Scientist: The target is gas vesicle protein K: MPLEIDADNLKHGLLGLVIALLEIIKDALKLQALARMDDGSLEENEIERLGRAMLDLDRAIEEMKLEQGVTESVKSVRDGLDRIVDDVVDRILNPRRWEEELD

The starting design is a 91-residue minibinder: STFLEEFIEILEEIVEAPDEELDEEEERLKRRLERLMRKYGLTRQQQFIFTMMFLLVAAAKRLLPNKKSTQKFLGKVKTLARIAAEILQVN

Structure prediction before any mutation:
């Protein structure tokens, strides 16, 4: 008997994971941008351009979630990772962690 | 050309790869990306982020039902890559 795991449910779950990871990277970059704004290393025109690009990207990702029917899958992935999402974001964008502190 | 321009070319190539050759093309393009990141001297943080974006595009191509949807996803990743290059100060 061929395996009848619902292939569409599996693809939806995997697509939800892919989009959730994309959003996590985006959120990590937002945090980095905020840090650069706080220390004055972004010019005003850069701040405006980045802010507009981030808002446009947020809207585009939401539209894709609706088009692909994965809004709940993305939410479920992010909720399931909730306690580690902040840690993953910090590990991705915290230069101190990348200085090989485990060495 | 810039790191970003060459990175976007790699993303476009993986999306255009024939389905029957996708695994082989992904490996080849990932190695090309690794060489590109060394050429431009990206830090480990920068390398992780751009590698993840490449892998997400490759995964989306396998999961999305048609080329139009894959091209829309690619557009979102291109925007994210431009943002990342600027924020992370990639040359």
């Amino acid at each position: 008997m061929p395996l009848e795991i619902d292939a569409d449910n599996l693809k939806h779950g995997l697509l939800g994971l892919v989009i959730a990871l994309l959003e996590i990277i985006k959120d990590a970059l937002k945090l980095q941008a905020l840090a650069r704004m706080d220390d004055g290393s972004l010019e005003e025109n850069e701040i405006e351009r980045l802010g507009r690009a981030m808002l446009d990207l947020d809207r585009a990702i939401e539209e894709m979630k609706l088009e692909q029917g994965v809004t709940e899958s993305v939410k479920s992935v992010r909720d399931g990772l909730d306690r580690i999402v902040d840690d993953v974001v910090d590990r991705i964008l915290n230069p101190r962690r990348w200085e090989e502190e485990l060495d | 050309s810039t790191f970003l321009e060459e990175f976007i070319e790699i993303l476009e190539e993986i999306v255009e790869a024939p389905d029957e050759e996708l695994d082989e093309e992904e490996e080849r393009l990932k190695r090309r990306l690794e060489r590109l990141m060394r050429k431009y001297g990206l830090t480990r943080q920068q390398q992780f982020i751009f590698t993840m974006m490449f892998l997400l595009v490759a995964a989306a191509k396998r999961l999305l039902p048609n080329k139009k949807s894959t091209q829309k996803f690619l557009g979102k990743v291109k925007t994210l890559a431009r943002i990342a290059a600027e924020i992370l100060q990639v040359n």

Where do they meet?

Colleague: Mainly on a helical face of the target, where nonpolar residues such as Leu15, Leu22, Leu29 and Leu57 are bordered by charged ones such as Arg36 and Glu67. The binder presents its third and fourth helices. All structures and binding effects here are computed, not measured. Each replacement is made in the parent, the best binder so far.

Scientist: Is alanine 84 to tyrosine expected to weaken binding?

Colleague: Yes, much weaker binding is expected. Binder Ala84 rests against target Leu29, and with tyrosine no reliable complex emerges. The ring probably needs more room than this spot offers.

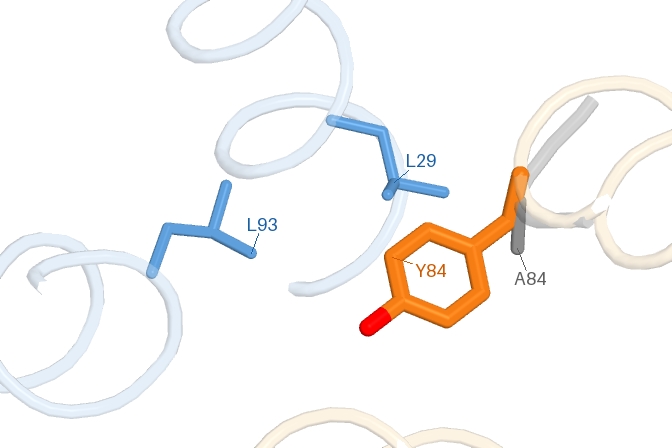
Alanine 84 to tyrosine, overlaid on the parent's pose near target Leu29 and Leu93, with the old side chain gray, the new one orange and target residues blue. Throughout, dashed lines are the polar contacts of just the one model drawn; only those that persist from model to model count as bonds in the text.

Scientist: Which way does binding move with leucine 80 to glutamate?

Colleague: Sharply downward, by prediction. Leu80 nestles among target Leu22, Ile25, Lys26, Leu29 and Leu57, and the variant has no dependable placement. Burying a charge in these mostly oily surroundings is likely costly.

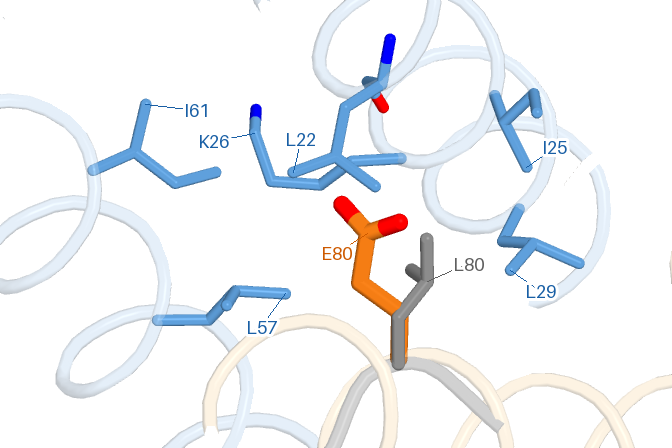
Leucine 80 to glutamate, overlaid on the parent's pose among target Leu22, Ile25, Leu29 and Leu57.

Scientist: What do leucine 63 to aspartate and alanine 84 to serine do together?

Colleague: They are predicted to loosen the interaction greatly, leaving the docking uncertain. In the parent, Leu63 covers target Lys11, Leu14 and Leu15, while Ala84 meets Leu29. Both replacements put polar groups beside leucines, so either could be responsible.

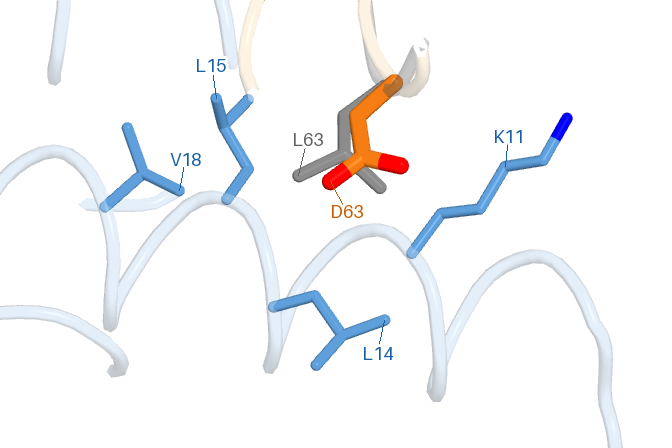
Leucine 63 to aspartate, overlaid on the parent's pose near target Lys11, Leu14 and Leu15.

Scientist: Is binding better with lysine 72 to isoleucine and leucine 80 to tyrosine?

Colleague: No, it is predicted to be far worse, with no trustworthy arrangement. Isoleucine cannot keep Lys72's salt bridge to target Glu67, and tyrosine may crowd the space Leu80 fills. Their effects cannot be separated.

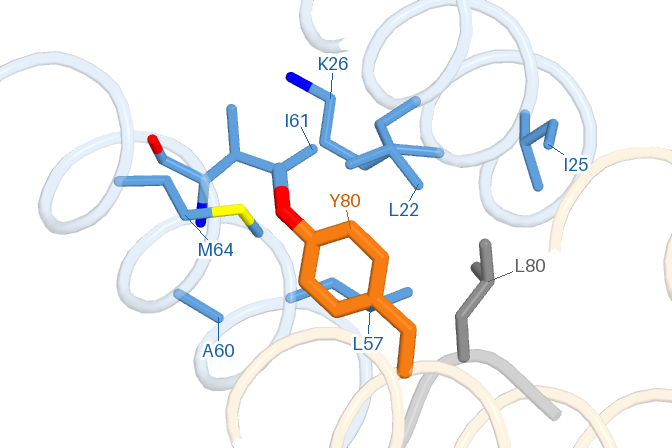
Leucine 80 to tyrosine, with target Leu22, Ile25, Lys26 and Leu57.

Scientist: Is weaker binding predicted for leucine 64 to methionine with lysine 72 to glutamate?

Colleague: No, better binding is predicted, and this design becomes the parent. The binder's new loop methionine keeps leucine's contacts with target Leu15 and Gln68 and also reaches the target's own Met64. Meanwhile, binder Glu72 trades the salt bridge for a like charge near target Glu67. The added packing may outweigh that repulsion, but this design isolates neither change.

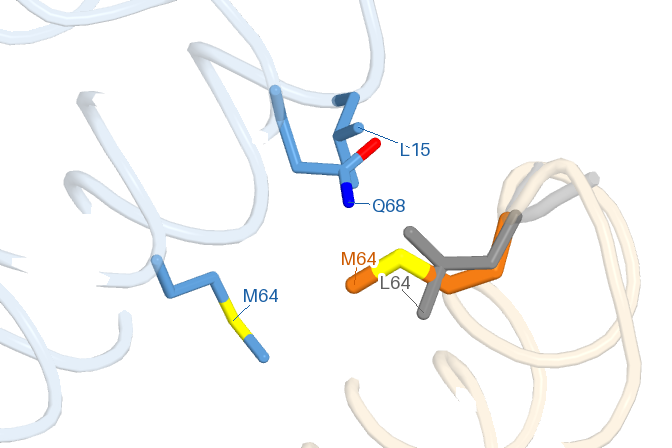
Leucine 64 to methionine, with target Leu15, Met64 and Gln68.

Scientist: In which direction does glutamine 89 to lysine take binding?

Colleague: Downward, in the prediction. Like glutamine, lysine lies against target Arg36, and it adds a salt bridge to Glu46. That gain does not explain the decline, though placing a positive charge beside arginine might offset it.

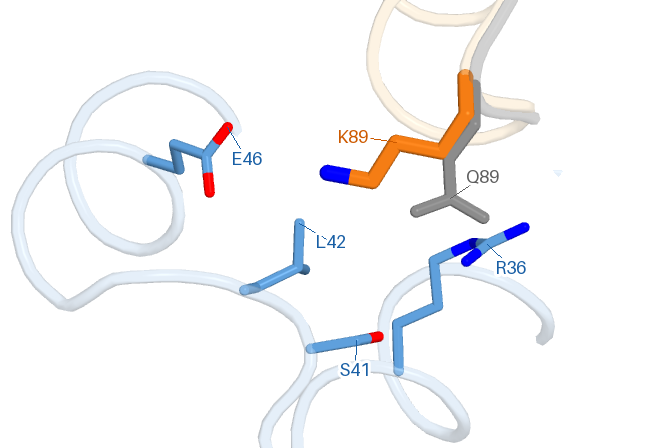
Glutamine 89 to lysine, with target Arg36 and Glu46.

Scientist: How do methionine 52 to arginine and leucine 80 to lysine affect the interaction?

Colleague: They loosen it greatly in the model, and no convincing complex forms. Met52 only grazes target Ile25, whereas Leu80 sits deep in the nonpolar patch. Burying lysine is a plausible cause, as with glutamate there, but the arginine may contribute.

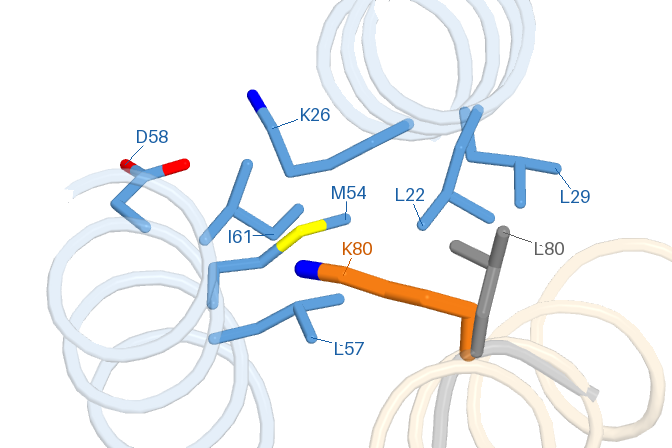
Leucine 80 to lysine, overlaid on the parent's pose near target Leu22, Lys26, Leu29 and Leu57.

Scientist: Does the binder do better with lysine 76 to methionine?

Colleague: Yes, predicted binding is far better, and this is the new parent. Lys76 lies against target Leu57, Ala60, Ile61 and Met64, with no salt bridge. Methionine keeps those neighbours and adds Leu22, although binder Phe73 loses touch with target Met64. A similarly long, flexible side chain probably fills the space without the cost of burying a charge.

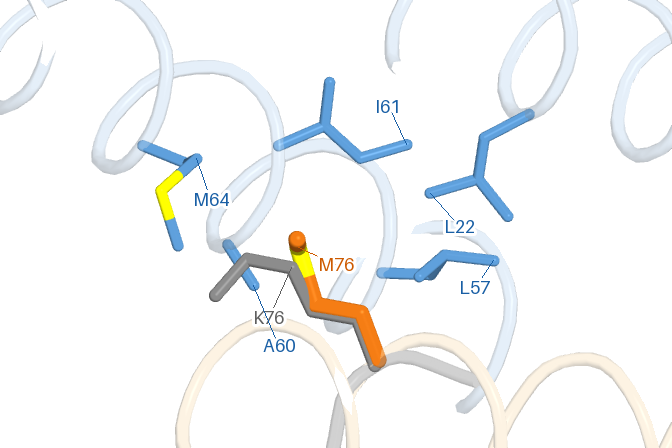
Lysine 76 to methionine, with target Leu22, Leu57, Ala60, Ile61 and Met64.

Scientist: Is the design with phenylalanine 48 to lysine expected to bind less well?

Colleague: Yes, much weaker binding is predicted. Phe48 leans on target Ile92 and Trp98, while lysine finds no lasting partner. Binder Gln45 shifts from Trp98 to Pro95, and binder Met52 settles against Ile25, apparently without making up for the lost aromatic packing.

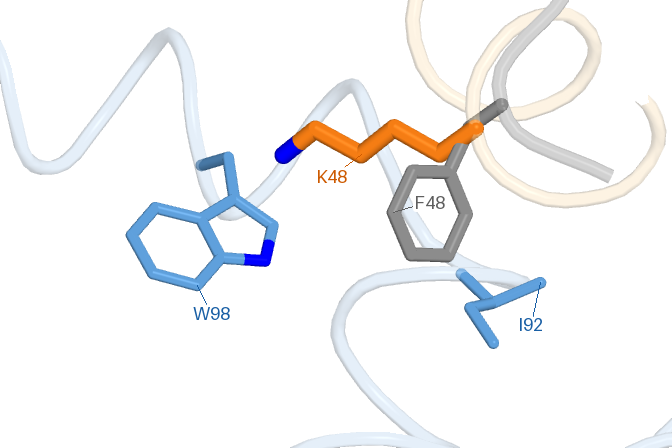
Phenylalanine 48 to lysine, with target Ile92 and Trp98.

Scientist: Does isoleucine 83 to leucine move binding up or down?

Colleague: Neither: predicted binding is about the same, so the parent stays. Leucine gives up target Leu29 but retains Leu50, Ala53 and Met54. Matching size and greasiness seem sufficient here.

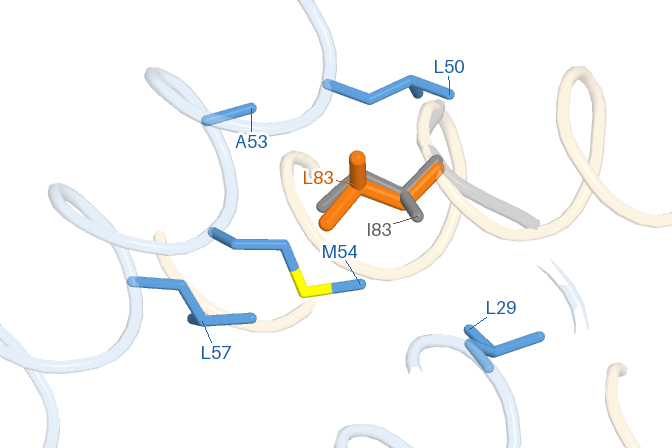
Isoleucine 83 to leucine, with target Leu29, Leu50, Ala53 and Met54.

Scientist: What does isoleucine 87 to phenylalanine do to the interaction?

Colleague: It is predicted to loosen it greatly. Ile87 fits among target Leu29, Gln32, Ala33 and Leu50. The ring leaves Leu29 and Gln32 and reaches Leu42, while the backbone hydrogen bond to Arg36 survives. That suggests the problem is side-chain shape.

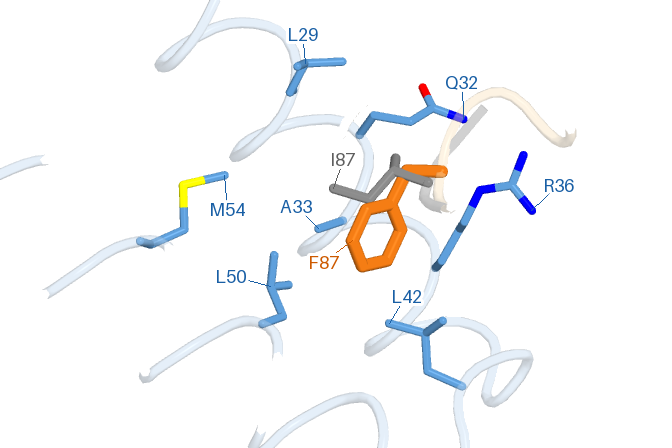
Isoleucine 87 to phenylalanine, with target Leu29, Gln32, Ala33, Arg36, Leu42 and Leu50.

Scientist: Do arginine 44 to proline and alanine 84 to proline give better binding?

Colleague: No, far worse, as modelled. Arg44 only brushes target Trp98, Glu100 and Leu102; Pro44 meets Glu99, and Pro84 still meets Leu29. Elsewhere, binder Gln45, Leu80 and Ile83 lose target Trp98, Leu22 and Ala53, respectively. Proline lacks the backbone hydrogen that helices use for bonding, so either replacement could distort its helix.

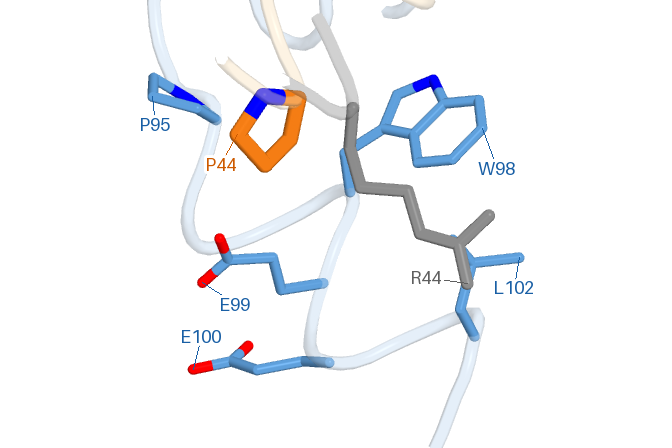
Arginine 44 to proline, with target Trp98, Glu99, Glu100 and Leu102.

Scientist: Is weaker binding expected for alanine 84 to isoleucine?

Colleague: Yes, far weaker binding is predicted. Alanine's contact with target Leu29 gives way to an unresolved docking. Even a nonpolar side chain appears too bulky here, which fits the tyrosine result.

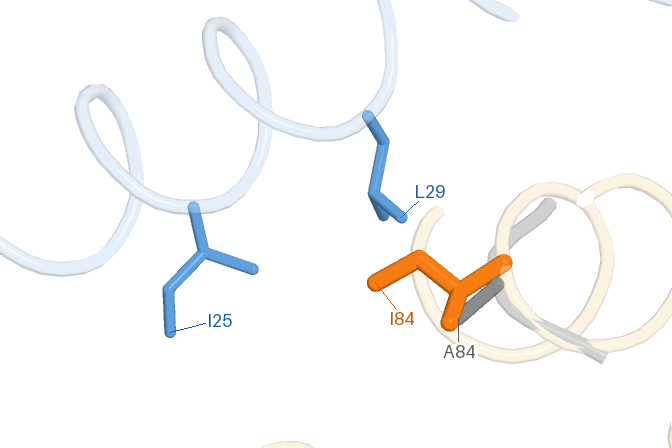
Alanine 84 to isoleucine, overlaid on the parent's pose beside target Ile25 and Leu29.

Scientist: Which way does isoleucine 83 to phenylalanine shift binding?

Colleague: Downward, according to the prediction. The ring keeps target Leu29, Leu50 and Met54 but loses Ala53. Binder Met76 also parts from target Leu22, and binder Ile87 from Leu29. Unlike leucine, phenylalanine may be large enough to disturb the packing along the helix.

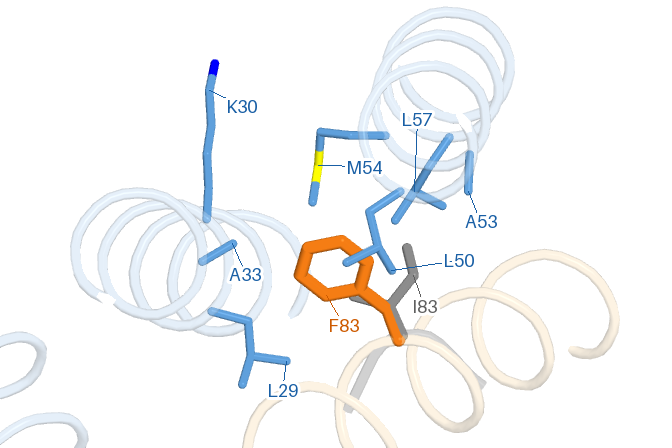
Isoleucine 83 to phenylalanine, with target Leu29, Leu50, Ala53 and Met54.

Scientist: What happens to the interaction with phenylalanine 73 to alanine?

Colleague: It loosens greatly, by prediction. Phe73 covers target Val18 and Leu22, whereas alanine just skims target Met64. Removing the ring probably leaves a hollow in the nonpolar interface.

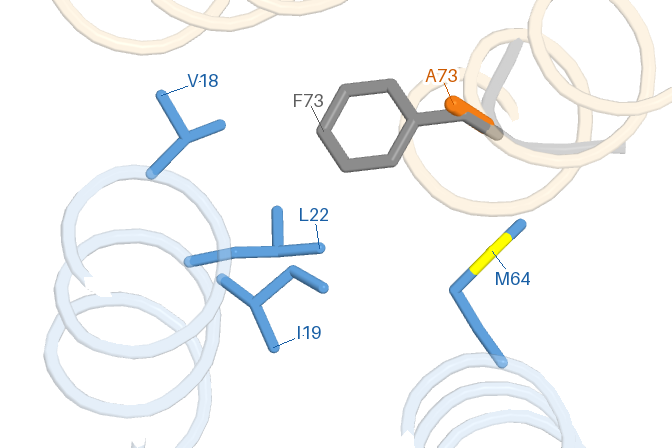
Phenylalanine 73 to alanine, with target Val18, Leu22 and Met64.

Scientist: Is binding better with glutamine 45 to isoleucine and isoleucine 87 to phenylalanine?

Colleague: No, it is computed to be far worse. Gln45 hydrogen-bonds to the backbone of target Ile92 and touches Trp98; isoleucine cannot make that bond and hardly reaches Ile92. Binder Phe48 loses Trp98 too. Phe87 again leaves target Leu29 and Gln32, this time also losing the Arg36 hydrogen bond. Since Phe87 alone is very damaging, the effect of Ile45 remains unclear.

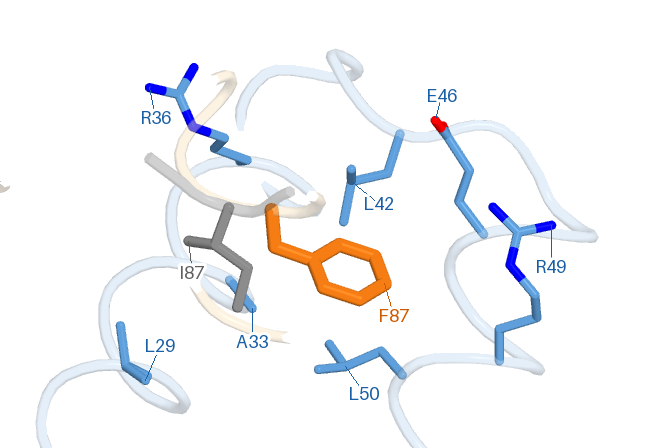
Isoleucine 87 to phenylalanine in the paired design, with target Leu29, Ala33, Arg36, Leu42 and Leu50.

Scientist: Is glutamate 72 to lysine expected to weaken binding?

Colleague: No, better binding is expected, and this design becomes the parent. Glu72 sits near the like charge of target Glu67, while the restored lysine forms salt bridges with Glu63 and Glu67. Attraction replaces repulsion, suggesting that the earlier paired design improved despite its glutamate.

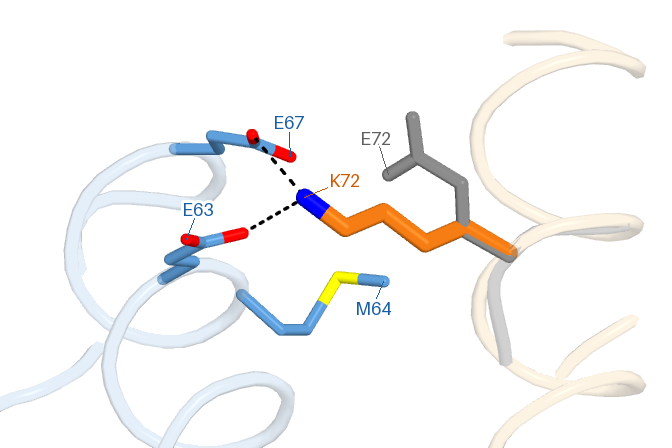
Glutamate 72 to lysine, with target Glu63, Met64 and Glu67.

Scientist: In which direction does alanine 84 to proline move binding on its own?

Colleague: Steeply downward, in the model. Proline keeps only a faint contact with target Leu29. Binder Thr79 gains target Ala53, but binder Glu86 and Ile87 both lose their backbone hydrogen bonds to Arg36. A distortion probably spreads to the end of the helix.

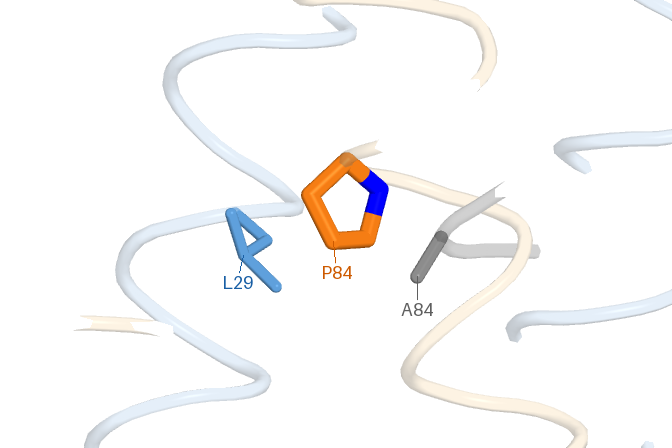
Alanine 84 to proline, with target Leu29.

Scientist: What do isoleucine 49 to glycine and leucine 56 to alanine do to the interaction?

Colleague: They are predicted to loosen it. Glycine scarcely reaches Ile49's partner, target Ile25, and alanine keeps Leu22 but loses Val18 and Leu21. Binder Met53 and Val77 pick up target Ile25 and Leu22, respectively, while binder Met76 loses Leu22 and Leu57, and binder Pro65 loses Gln68. The repacking seems to compensate incompletely, and neither replacement can be singled out.

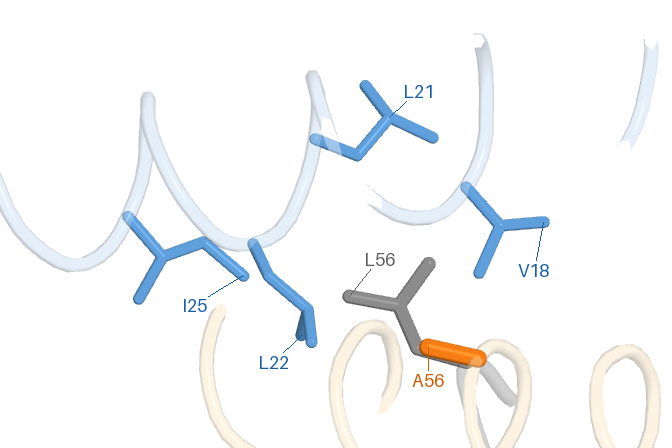
Leucine 56 to alanine, with target Val18, Leu21, Leu22 and Ile25.

Scientist: Which design is best overall?

Colleague: The one carrying leucine 64 to methionine and lysine 76 to methionine, with position 72 back to lysine. It is predicted to bind far better than the start, with a confidently modelled interface: STFLEEFIEILEEIVEAPDEELDEEEERLKRRLERLMRKYGLTRQQQFIFTMMFLLVAAAKRLMPNKKSTQKFLGMVKTLARIAAEILQVN

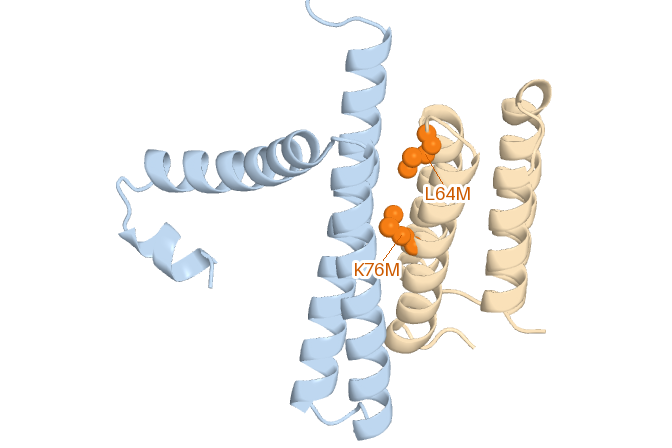
The final complex, with the target pale blue, the binder pale orange and side chains that differ from the start as orange spheres.

Scientist: So what does this target want from a binder?

Colleague: The predictions favor a closely fitted nonpolar face on the binder's fourth helix: phenylalanine at 73, methionine at 76, leucine at 80, isoleucine or leucine at 83, alanine at 84 and isoleucine at 87. Binder Ile49, Leu56, Leu63 and Met64 extend that face, though their evidence comes from paired replacements. Phe48 also seems worth keeping, although its contacts are not prominent in the final model.

At the edges, they favor lysine at 72, facing target Glu63 and Glu67, glutamine over lysine at 89, and an intact helix end that hydrogen-bonds to target Arg36. They disfavor buried charge at 76 or 80, bulk or proline at 84, phenylalanine at 83 or 87, and shrinking the large side chains that cover target Val18 and Leu22.